User: What stands out on this target is a tyrosine followed directly by a leucine and two prolines, a greasy stretch on a protein that also carries many arginines. I'd like to learn what a small helical binder needs here, one step at a time. The sequences are:
Target, a deazaflavin-dependent oxidoreductase of the nitroreductase family, from Actinomycetes: MMKPLMPRSLARFNRVVTNRVQGVYAPYLPPFAMIVHRGRRSGREYRTPVTAFRSGGRLIVGLPYGRDADWVRNLLAEGRGGVERLGRVRRIGNPRVLTAADSAELPPPARLATRHMDILVADLED
Starting binder, 68 residues: HDEDDSEDTEAVRELLEEFLAQADEAMPAVVEIARRRGESDEEIIEILKSGYEIMFELVKAFLKLLEQ

A model of the two together, with the target as the first chain:
């Protein structure tokens, strides 16, 4: 495993999302979101807490644990999924992992993030 | 050249502005759900504080990355 980026923030993020009370409210509060994804073999639906923000019809998700996480592989394999944020569940499509090499097409916060970690970008569908 | 510093400052500013706008949009829903679940006013305040704290911790982490 690569050394963690932003370890204090990552540790606090994990505490909030595993807290029984705070975890209920996390999907309503930035920067939290839940990715809805389907297992590649099981077909079961899973929900995975992430940090995410919206930019211009796209969802941008940090990958502090890298692109090999199960939820990332599930989204990439299916080509679509869902996101729960701000109290709403929306469909997402065209998921793709981007790096610093792709930074010119990204809004500034995502560009900064790619200097330190991969990100996942997906289109918000309506 | 200070172009990288100026762009990094804008990135942090945009992140904070986006988070604050989203928190403002979401706050009524958080309060409504918490009241339906029977949370006290004090518990609701702590839930909101926790959310803002995490938001600011992430912004501060981005600022620390700029120092590298």

Reply: The stretch you mean is Tyr28, Leu29, Pro30 and Pro31 of the target. Every structure and every binding outcome we discuss is computed; none is measured. The starting binder is the first incumbent, and each step is compared with the incumbent of the moment.

User: Label the first variant as gain, loss or neutral for binding: Arg37Trp near the end of the binder's helix 1, with Ile47Ser in helix 2.

Reply: Loss, by prediction, so the starting binder stays the incumbent. Neither version settles into a trustworthy position on the target, so there are no contacts to explain the result. Trp37 trades a positive charge for a bulky aromatic ring, and Ser47 gives up greasy surface. Which matters more is unknown.

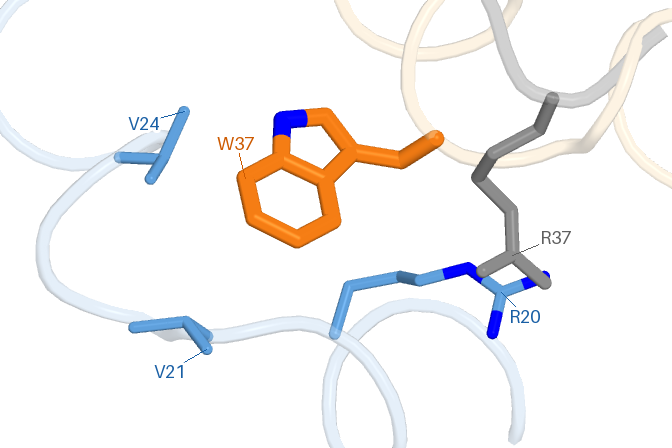
Arg37Trp near target residues Arg20, Val21 and Val24, with the old side chain gray, the new one orange and the target blue. Dashes in these pictures mark polar contacts in a single prediction; the text goes by what most predictions agree on, which may be fewer bonds.

User: Does pairing Glu7Asn, early in helix 1, with Ala34Ser, late in the same helix, make the binder stick better?

Reply: No, it is predicted to bind worse, and the incumbent is unchanged. Asn7 loses a negative charge and Ser34 gains a polar group. Again neither model is placed reliably, so the contacts can't say which substitution is responsible.

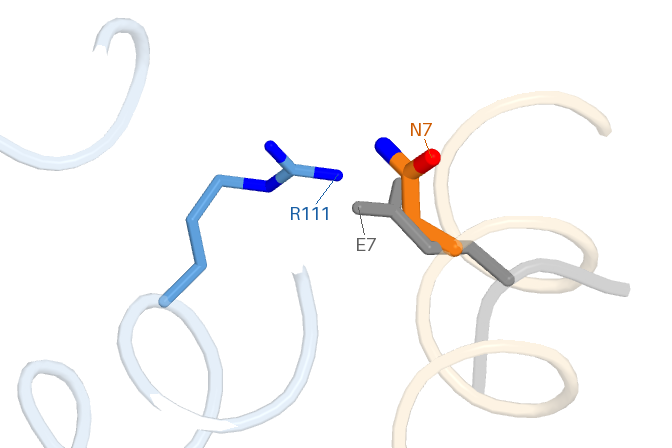
Glu7Asn near target residue Arg111.

User: What do Ala26Ser and Ile33Leu, both in helix 1, do to affinity?

Reply: They raise it, according to the prediction, and both are carried forward in a new incumbent. The binder now has a believable position. Ser26's side chain hydrogen-bonds to the backbone of the target's Tyr28 and touches Leu86, while Leu33 lies against Tyr25 and Tyr28. A small polar group beside exposed backbone and a greasy one beside tyrosines both look suitable, but the pair was tested together, so neither earns the credit alone.

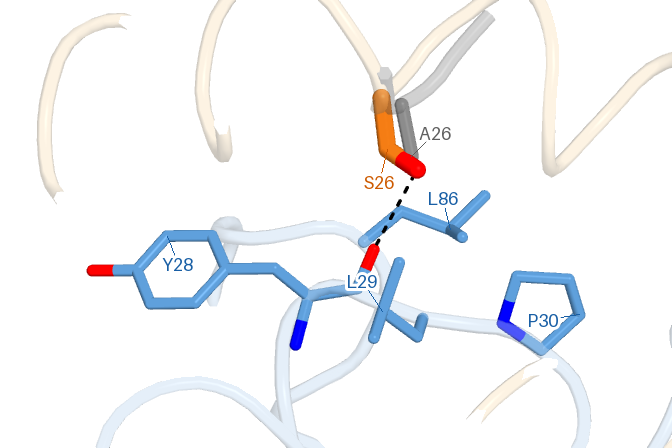
Ala26Ser near target residues Tyr28, Leu29, Pro30 and Leu86.

User: Gain, loss or neutral: Ala34Leu in helix 1 with Leu65Phe near the end of helix 2?

Reply: A large predicted loss, so the incumbent stays. In the incumbent, Ala34 rests on the target's Tyr25, and Leu65 touches Leu112 and His116. With both substitutions the model no longer finds a dependable position. Extra bulk at either site may be poorly tolerated, though this step can't separate them.

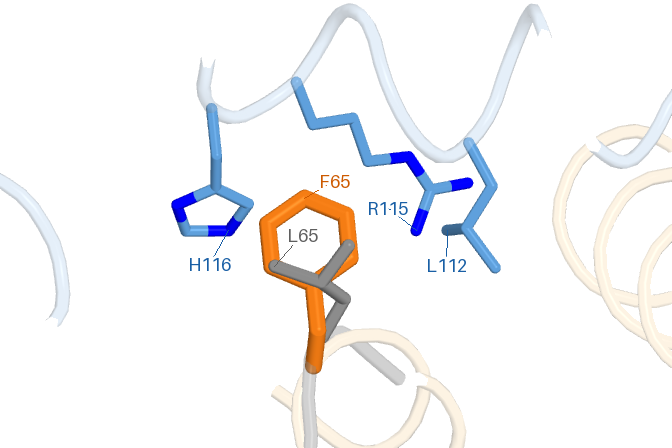
Leu65Phe near target residues Leu112, Arg115 and His116.

User: Does Ala34Tyr, with Met55Phe in the middle of helix 2, make the binder stick better?

Reply: No, binding is predicted to be much worse, and the incumbent holds. Ala34 sits against Tyr25 and Met55 against Pro30; both contacts vanish along with the reliable position. Position 34 has now lost as serine, leucine and tyrosine, each time with a partner. Perhaps it wants a side chain both small and nonpolar.

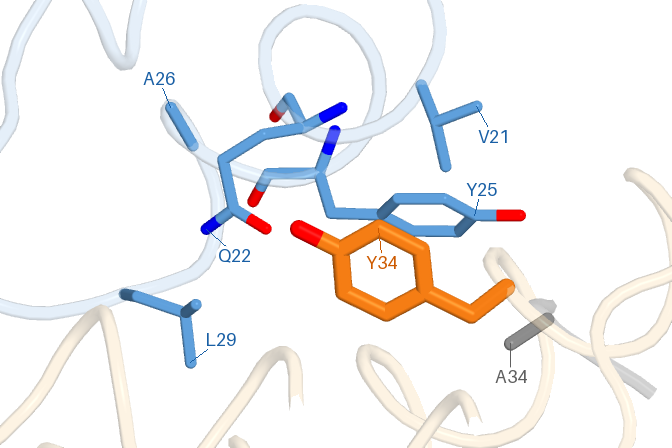
Ala34Tyr near target residues Val21, Gln22, Tyr25, Ala26 and Leu29.

User: What does the triple Ala11Gly, Met55Ser and Lys64Arg do to affinity? Position 11 is in helix 1, the others in helix 2.

Reply: It reduces it, by prediction, and the incumbent remains. Ala11 covers the target's Pro108 and Leu112, whereas Gly11 only grazes them and Pro109. Ser55's side chain hydrogen-bonds to the backbone of Pro30 but no longer covers that proline as Met55 did. Residue 64 has no lasting contact either way. Lost nonpolar surface at 11 and 55 is a likely factor.

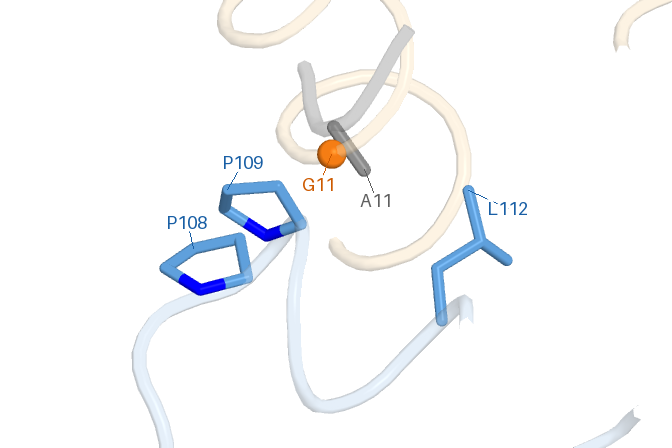
Ala11Gly near target residues Pro108, Pro109 and Leu112.

User: Label this one: Glu7Leu, Ala11Ser and Leu15Ile, all along the first half of helix 1.

Reply: Loss, and a large one in the prediction; the incumbent stands. Before the change, Glu7 forms a salt bridge with the target's Arg111, Ala11 touches Pro108 and Leu112, and Leu15 touches Phe53 and Pro109. Afterwards no dependable position remains. Leu7 can't pair with an arginine, which may contribute, but three substitutions changed at once.

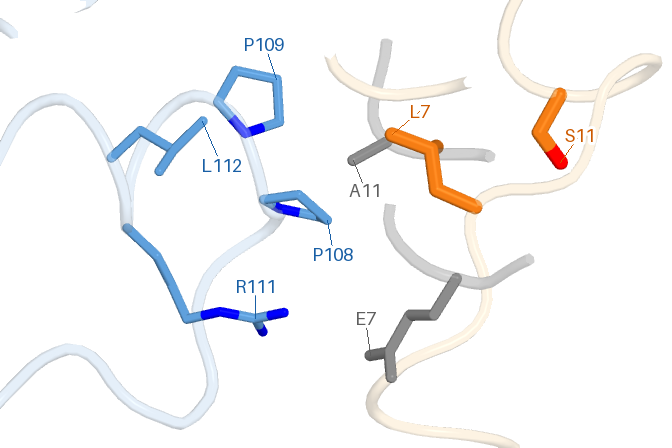
Glu7Leu and Ala11Ser near target residues Pro108, Pro109, Arg111 and Leu112.

User: Does the set Glu18Asp, Ala21Glu and Gln22Asp, in the middle of helix 1, make the binder stick better?

Reply: Yes, it is predicted to improve binding, and all three enter the new incumbent. Asp18 keeps the salt bridge to the target's Arg54, adds a hydrogen bond from its own backbone to that residue, and reaches the backbone of Gly56 with its side chain. Glu21, formerly an alanine without a lasting contact, also pairs with Arg54. Asp22 exchanges Gln22's hydrogen bond to Arg85 for salt bridges to Arg54 and Arg85. More negative charge facing arginines is a sensible reason, though the binder also shifts and the three can't be ranked.

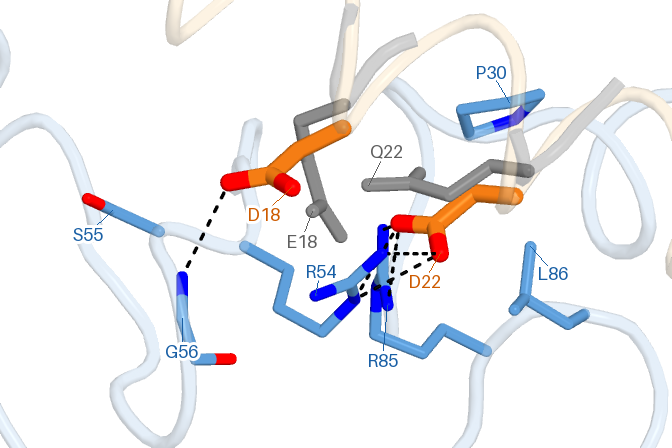
Gln22Asp and Glu18Asp near target residues Pro30, Arg54, Ser55, Gly56, Arg85 and Leu86.

User: What do Glu46Gln and Ser50Val, both in helix 2, do to affinity?

Reply: They leave it about where it was, by prediction, so neither is adopted. Gln46 gains contact with the target's Val16, and Val50 swaps a faint touch on Val21 for contact with Phe13. Meanwhile Asp22 lets go of Pro30. New greasy contact may be offset elsewhere.

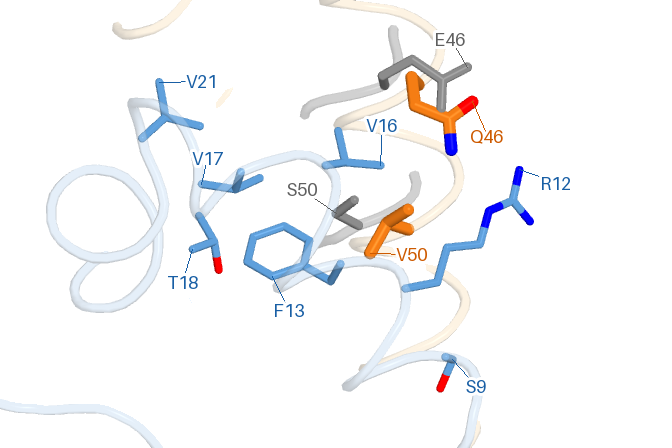
Ser50Val and Glu46Gln near target residues Ser9, Arg12, Phe13, Val16, Val17, Thr18 and Val21.

User: Gain, loss or neutral: Met55Tyr and Val59Leu, about one turn apart in helix 2?

Reply: Gain, in the prediction, and both join the incumbent. Met55 touches only Pro30; Tyr55 spreads over Pro30, Pro31 and Phe53 of the target. Residue 59 has no steady contact before or after. A broad aromatic ring suits prolines and a phenylalanine, a plausible reason, but the binder shifts as well and Val59Leu was not tested separately.

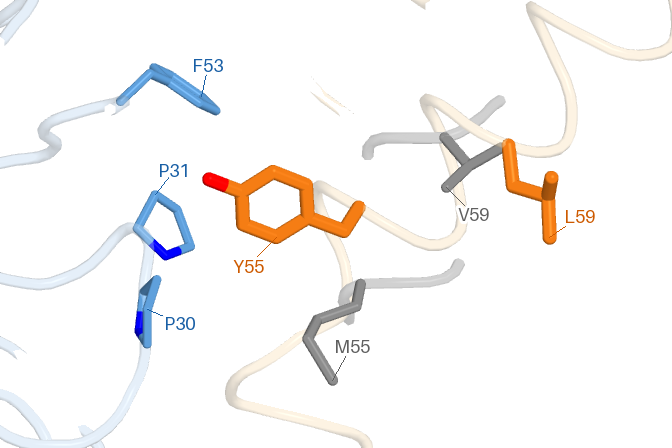
Met55Tyr and Val59Leu near target residues Pro30, Pro31 and Phe53.

User: Does Ala11Gly combined with Ser50Val make this incumbent stick better?

Reply: No, the prediction is worse binding, and the incumbent is kept. Gly11 retains only a trace of Ala11's contact with Pro108, Pro109 and Leu112. Val50 does gain Val17 and Val21, yet Glu7 loses its salt bridge to Arg111. The missing methyl group at 11 may weaken that end of the helix's grip.

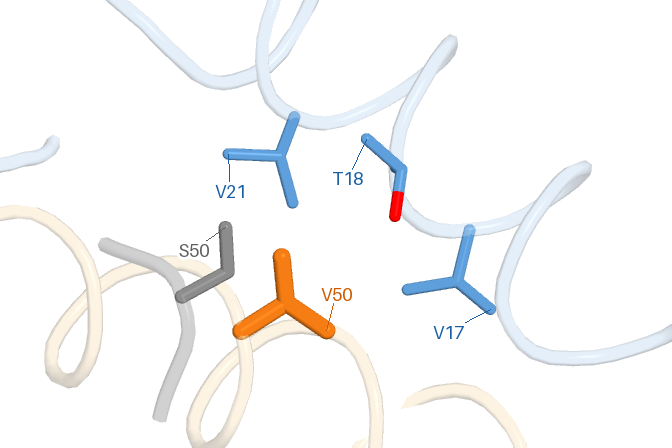
Ser50Val near target residues Val17, Thr18 and Val21.

User: What does Val12Ile with Ala29Ile, both in helix 1, and Tyr52Lys in helix 2 do to affinity?

Reply: It is predicted to reduce it, so none of the three is kept. Ile12 touches the target's Leu112 more firmly than Val12, and residue 29 stays on Tyr28. Tyr52, however, rests on Leu29, and Lys52 has no steady contact. Putting a charge in place of an aromatic ring beside leucine is a likely handicap, though not an isolated one.

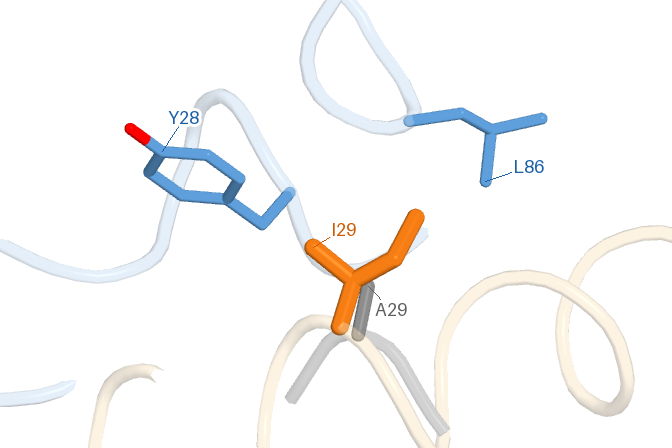
Ala29Ile near target residues Tyr28 and Leu86.

User: Label the variant with Val12Ile again, this time alongside Glu53Ala in helix 2.

Reply: Gain, by prediction, and both substitutions are carried forward. The contacts don't explain it: residue 12 only grazes Leu112 before and after, and residue 53 has no steady target contact in either version. The benefit can't be assigned to one of them.

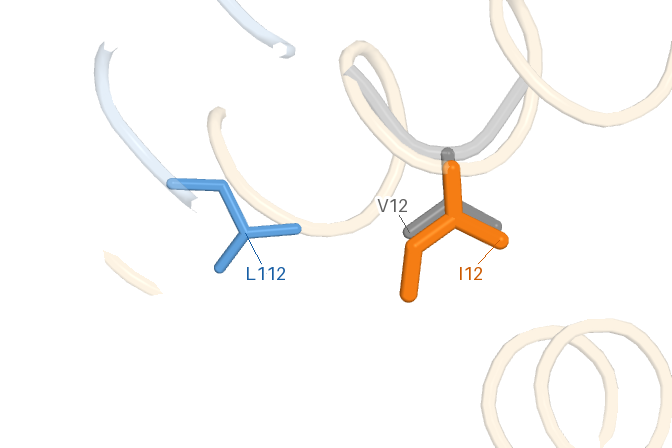
Val12Ile near target residue Leu112.

User: Does Ser50Val with Lys60Ile, both in helix 2, make the binder stick better?

Reply: No, binding is predicted to become far worse, and the incumbent stays. Val50 touches Val16, Val17 and Val21 where Ser50 had only weak contact, and residue 60 touches nothing steadily in either form. But the binder shifts: Ser26 leaves Pro30, Glu43 leaves Phe13 and Ile47 leaves Val21. Local greasy contact apparently doesn't repay those losses.

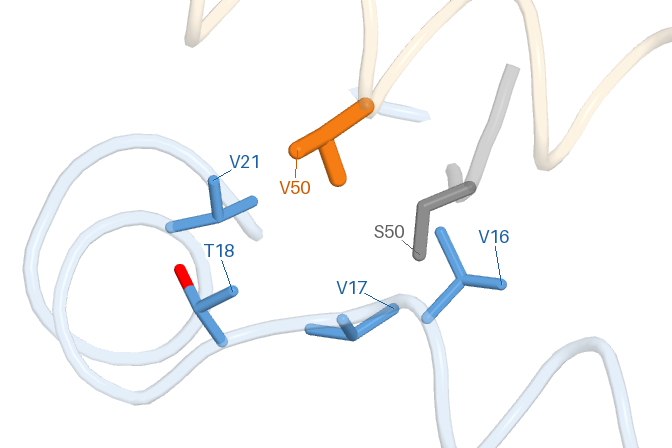
Ser50Val near target residues Val16, Val17, Thr18 and Val21.

User: What do Phe19Tyr in helix 1 and Tyr55Ser and Lys64Arg in helix 2 do to affinity?

Reply: They reduce it, the prediction says, and the incumbent is unchanged. Tyr19 sits more firmly on Pro30 than Phe19 did. Ser55 hydrogen-bonds to Pro30's backbone through its side chain but gives up Tyr55's cover of Pro30, Pro31 and Phe53. Residue 64 is again without steady contact. Losing the aromatic surface at 55 is the likeliest reason, though three changes are mixed.

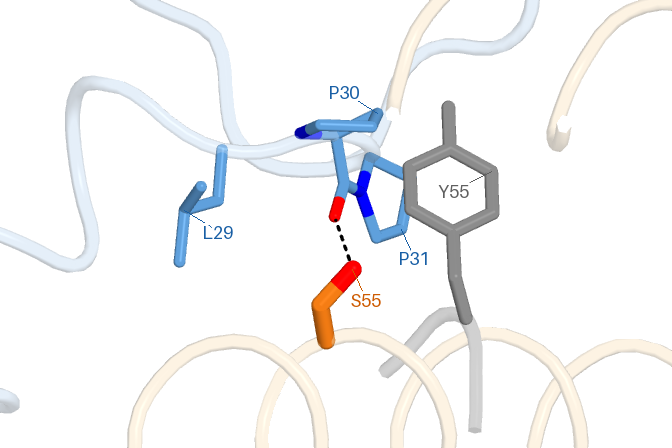
Tyr55Ser near target residues Leu29, Pro30 and Pro31.

User: Gain, loss or neutral: Ala23Val in helix 1 with Ser50Val in helix 2?

Reply: Loss, by prediction, and the incumbent remains. Val50 gains Phe13, Val17 and Val21, while residue 23 has no steady contact before or after. As in the Lys60Ile step, Ser26 leaves Pro30, Glu43 leaves Phe13 and Ile47 leaves Val21. Val50 may buy its contacts at its neighbors' expense.

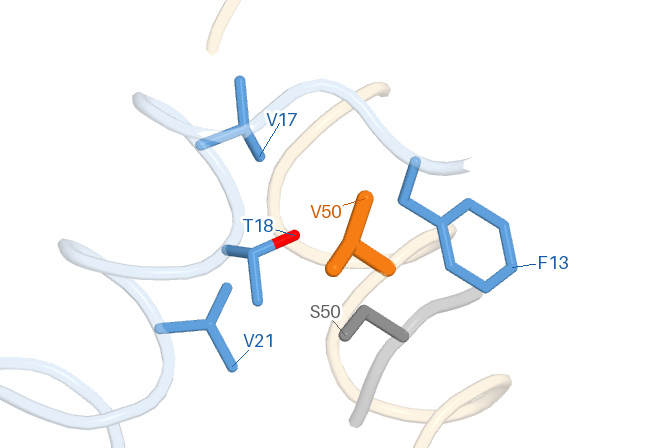
Ser50Val near target residues Phe13, Val17, Thr18 and Val21.

User: Does Glu14Arg with Phe19Tyr, both in helix 1, make the binder stick better?

Reply: No, it is predicted to bind worse, and neither is adopted. Tyr19 gains contact with Pro30, Pro31 and Phe53 and a side-chain hydrogen bond to Pro30's backbone. Arg14, though, loses Glu14's contact with Pro109, and Ser26 loses its hydrogen bond to Tyr28's backbone. A positive charge at 14 may be unwelcome on a target so rich in arginine.

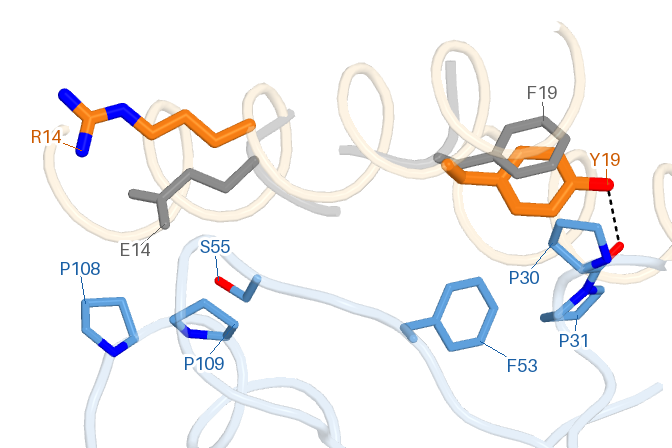
Phe19Tyr and Glu14Arg near target residues Pro30, Pro31, Phe53, Ser55, Pro108 and Pro109.

User: What does Ala11Trp with Glu14Val, again in helix 1, do to affinity?

Reply: It reduces it, by prediction, and the incumbent stands. Trp11 keeps Pro108 but loses Pro109 and Leu112, and Val14 only brushes Gly56. The salt bridges from Glu7 to Arg111 and Asp8 to Arg115 disappear too. A large ring at 11 may disturb its charged neighbors, but Glu14Val could share the blame.

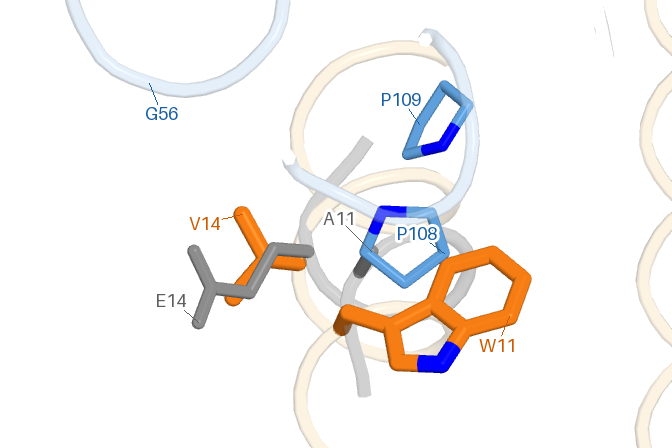
Ala11Trp and Glu14Val near target residues Gly56, Pro108 and Pro109.

User: Which design is the overall best, then?

Reply: The one from the Val12Ile and Glu53Ala step, which also carries Ser26, Leu33, Asp18, Glu21, Asp22, Tyr55 and Leu59. It is predicted to bind far better than the starting binder, with a confident position. Whether it really binds is unknown.
Final binder: HDEDDSEDTEAIRELLEDFLEDADESMPAVVELARRRGESDEEIIEILKSGYAIYFELLKAFLKLLEQ

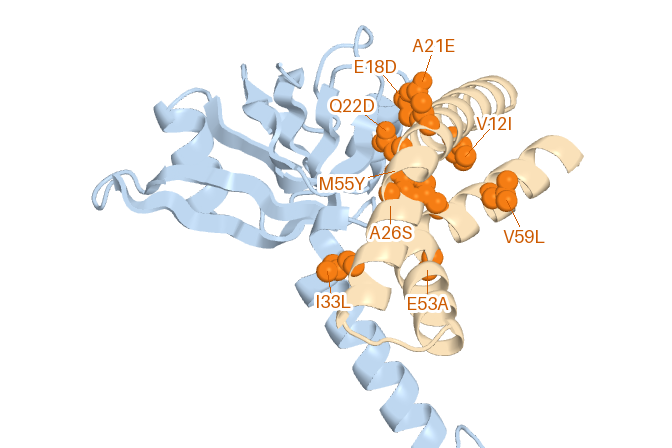
The whole final complex, with the target pale blue, the binder pale orange and the side chains that differ from the start shown as orange spheres.

User: So what does this target want from a binder?

Reply: The predictions favor acidic side chains on helix 1 facing the target's arginines: Glu7 for Arg111, Asp8 for Arg115, Asp18 and Glu21 for Arg54, and Asp22 for Arg54 and Arg85. Replacing Glu7 with asparagine or leucine accompanied losses, as did replacing Glu14 with arginine or valine, always with other changes present.

Around Tyr25 and Tyr28, they favor Leu33, a small nonpolar Ala34, and Ser26, whose side chain reaches Tyr28's backbone. Ala11 also looks best left alone beside Pro108, Pro109 and Leu112: glycine, serine and tryptophan all appear in losing variants.

On helix 2, an aromatic Tyr55 suits Pro30, Pro31 and Phe53. Serine there accompanied two losses, and phenylalanine's loss came together with Ala34Tyr, so phenylalanine itself isn't settled. Tyr52 on Leu29 also seems worth keeping.

What to avoid is bulk at 34, lost acids opposite arginines, and greasy additions judged only by their own contacts. Ser50Val gained contact in all four of its steps yet never brought a predicted improvement. Ile12 and Ala53 belong to the best design, but their benefit remains unexplained.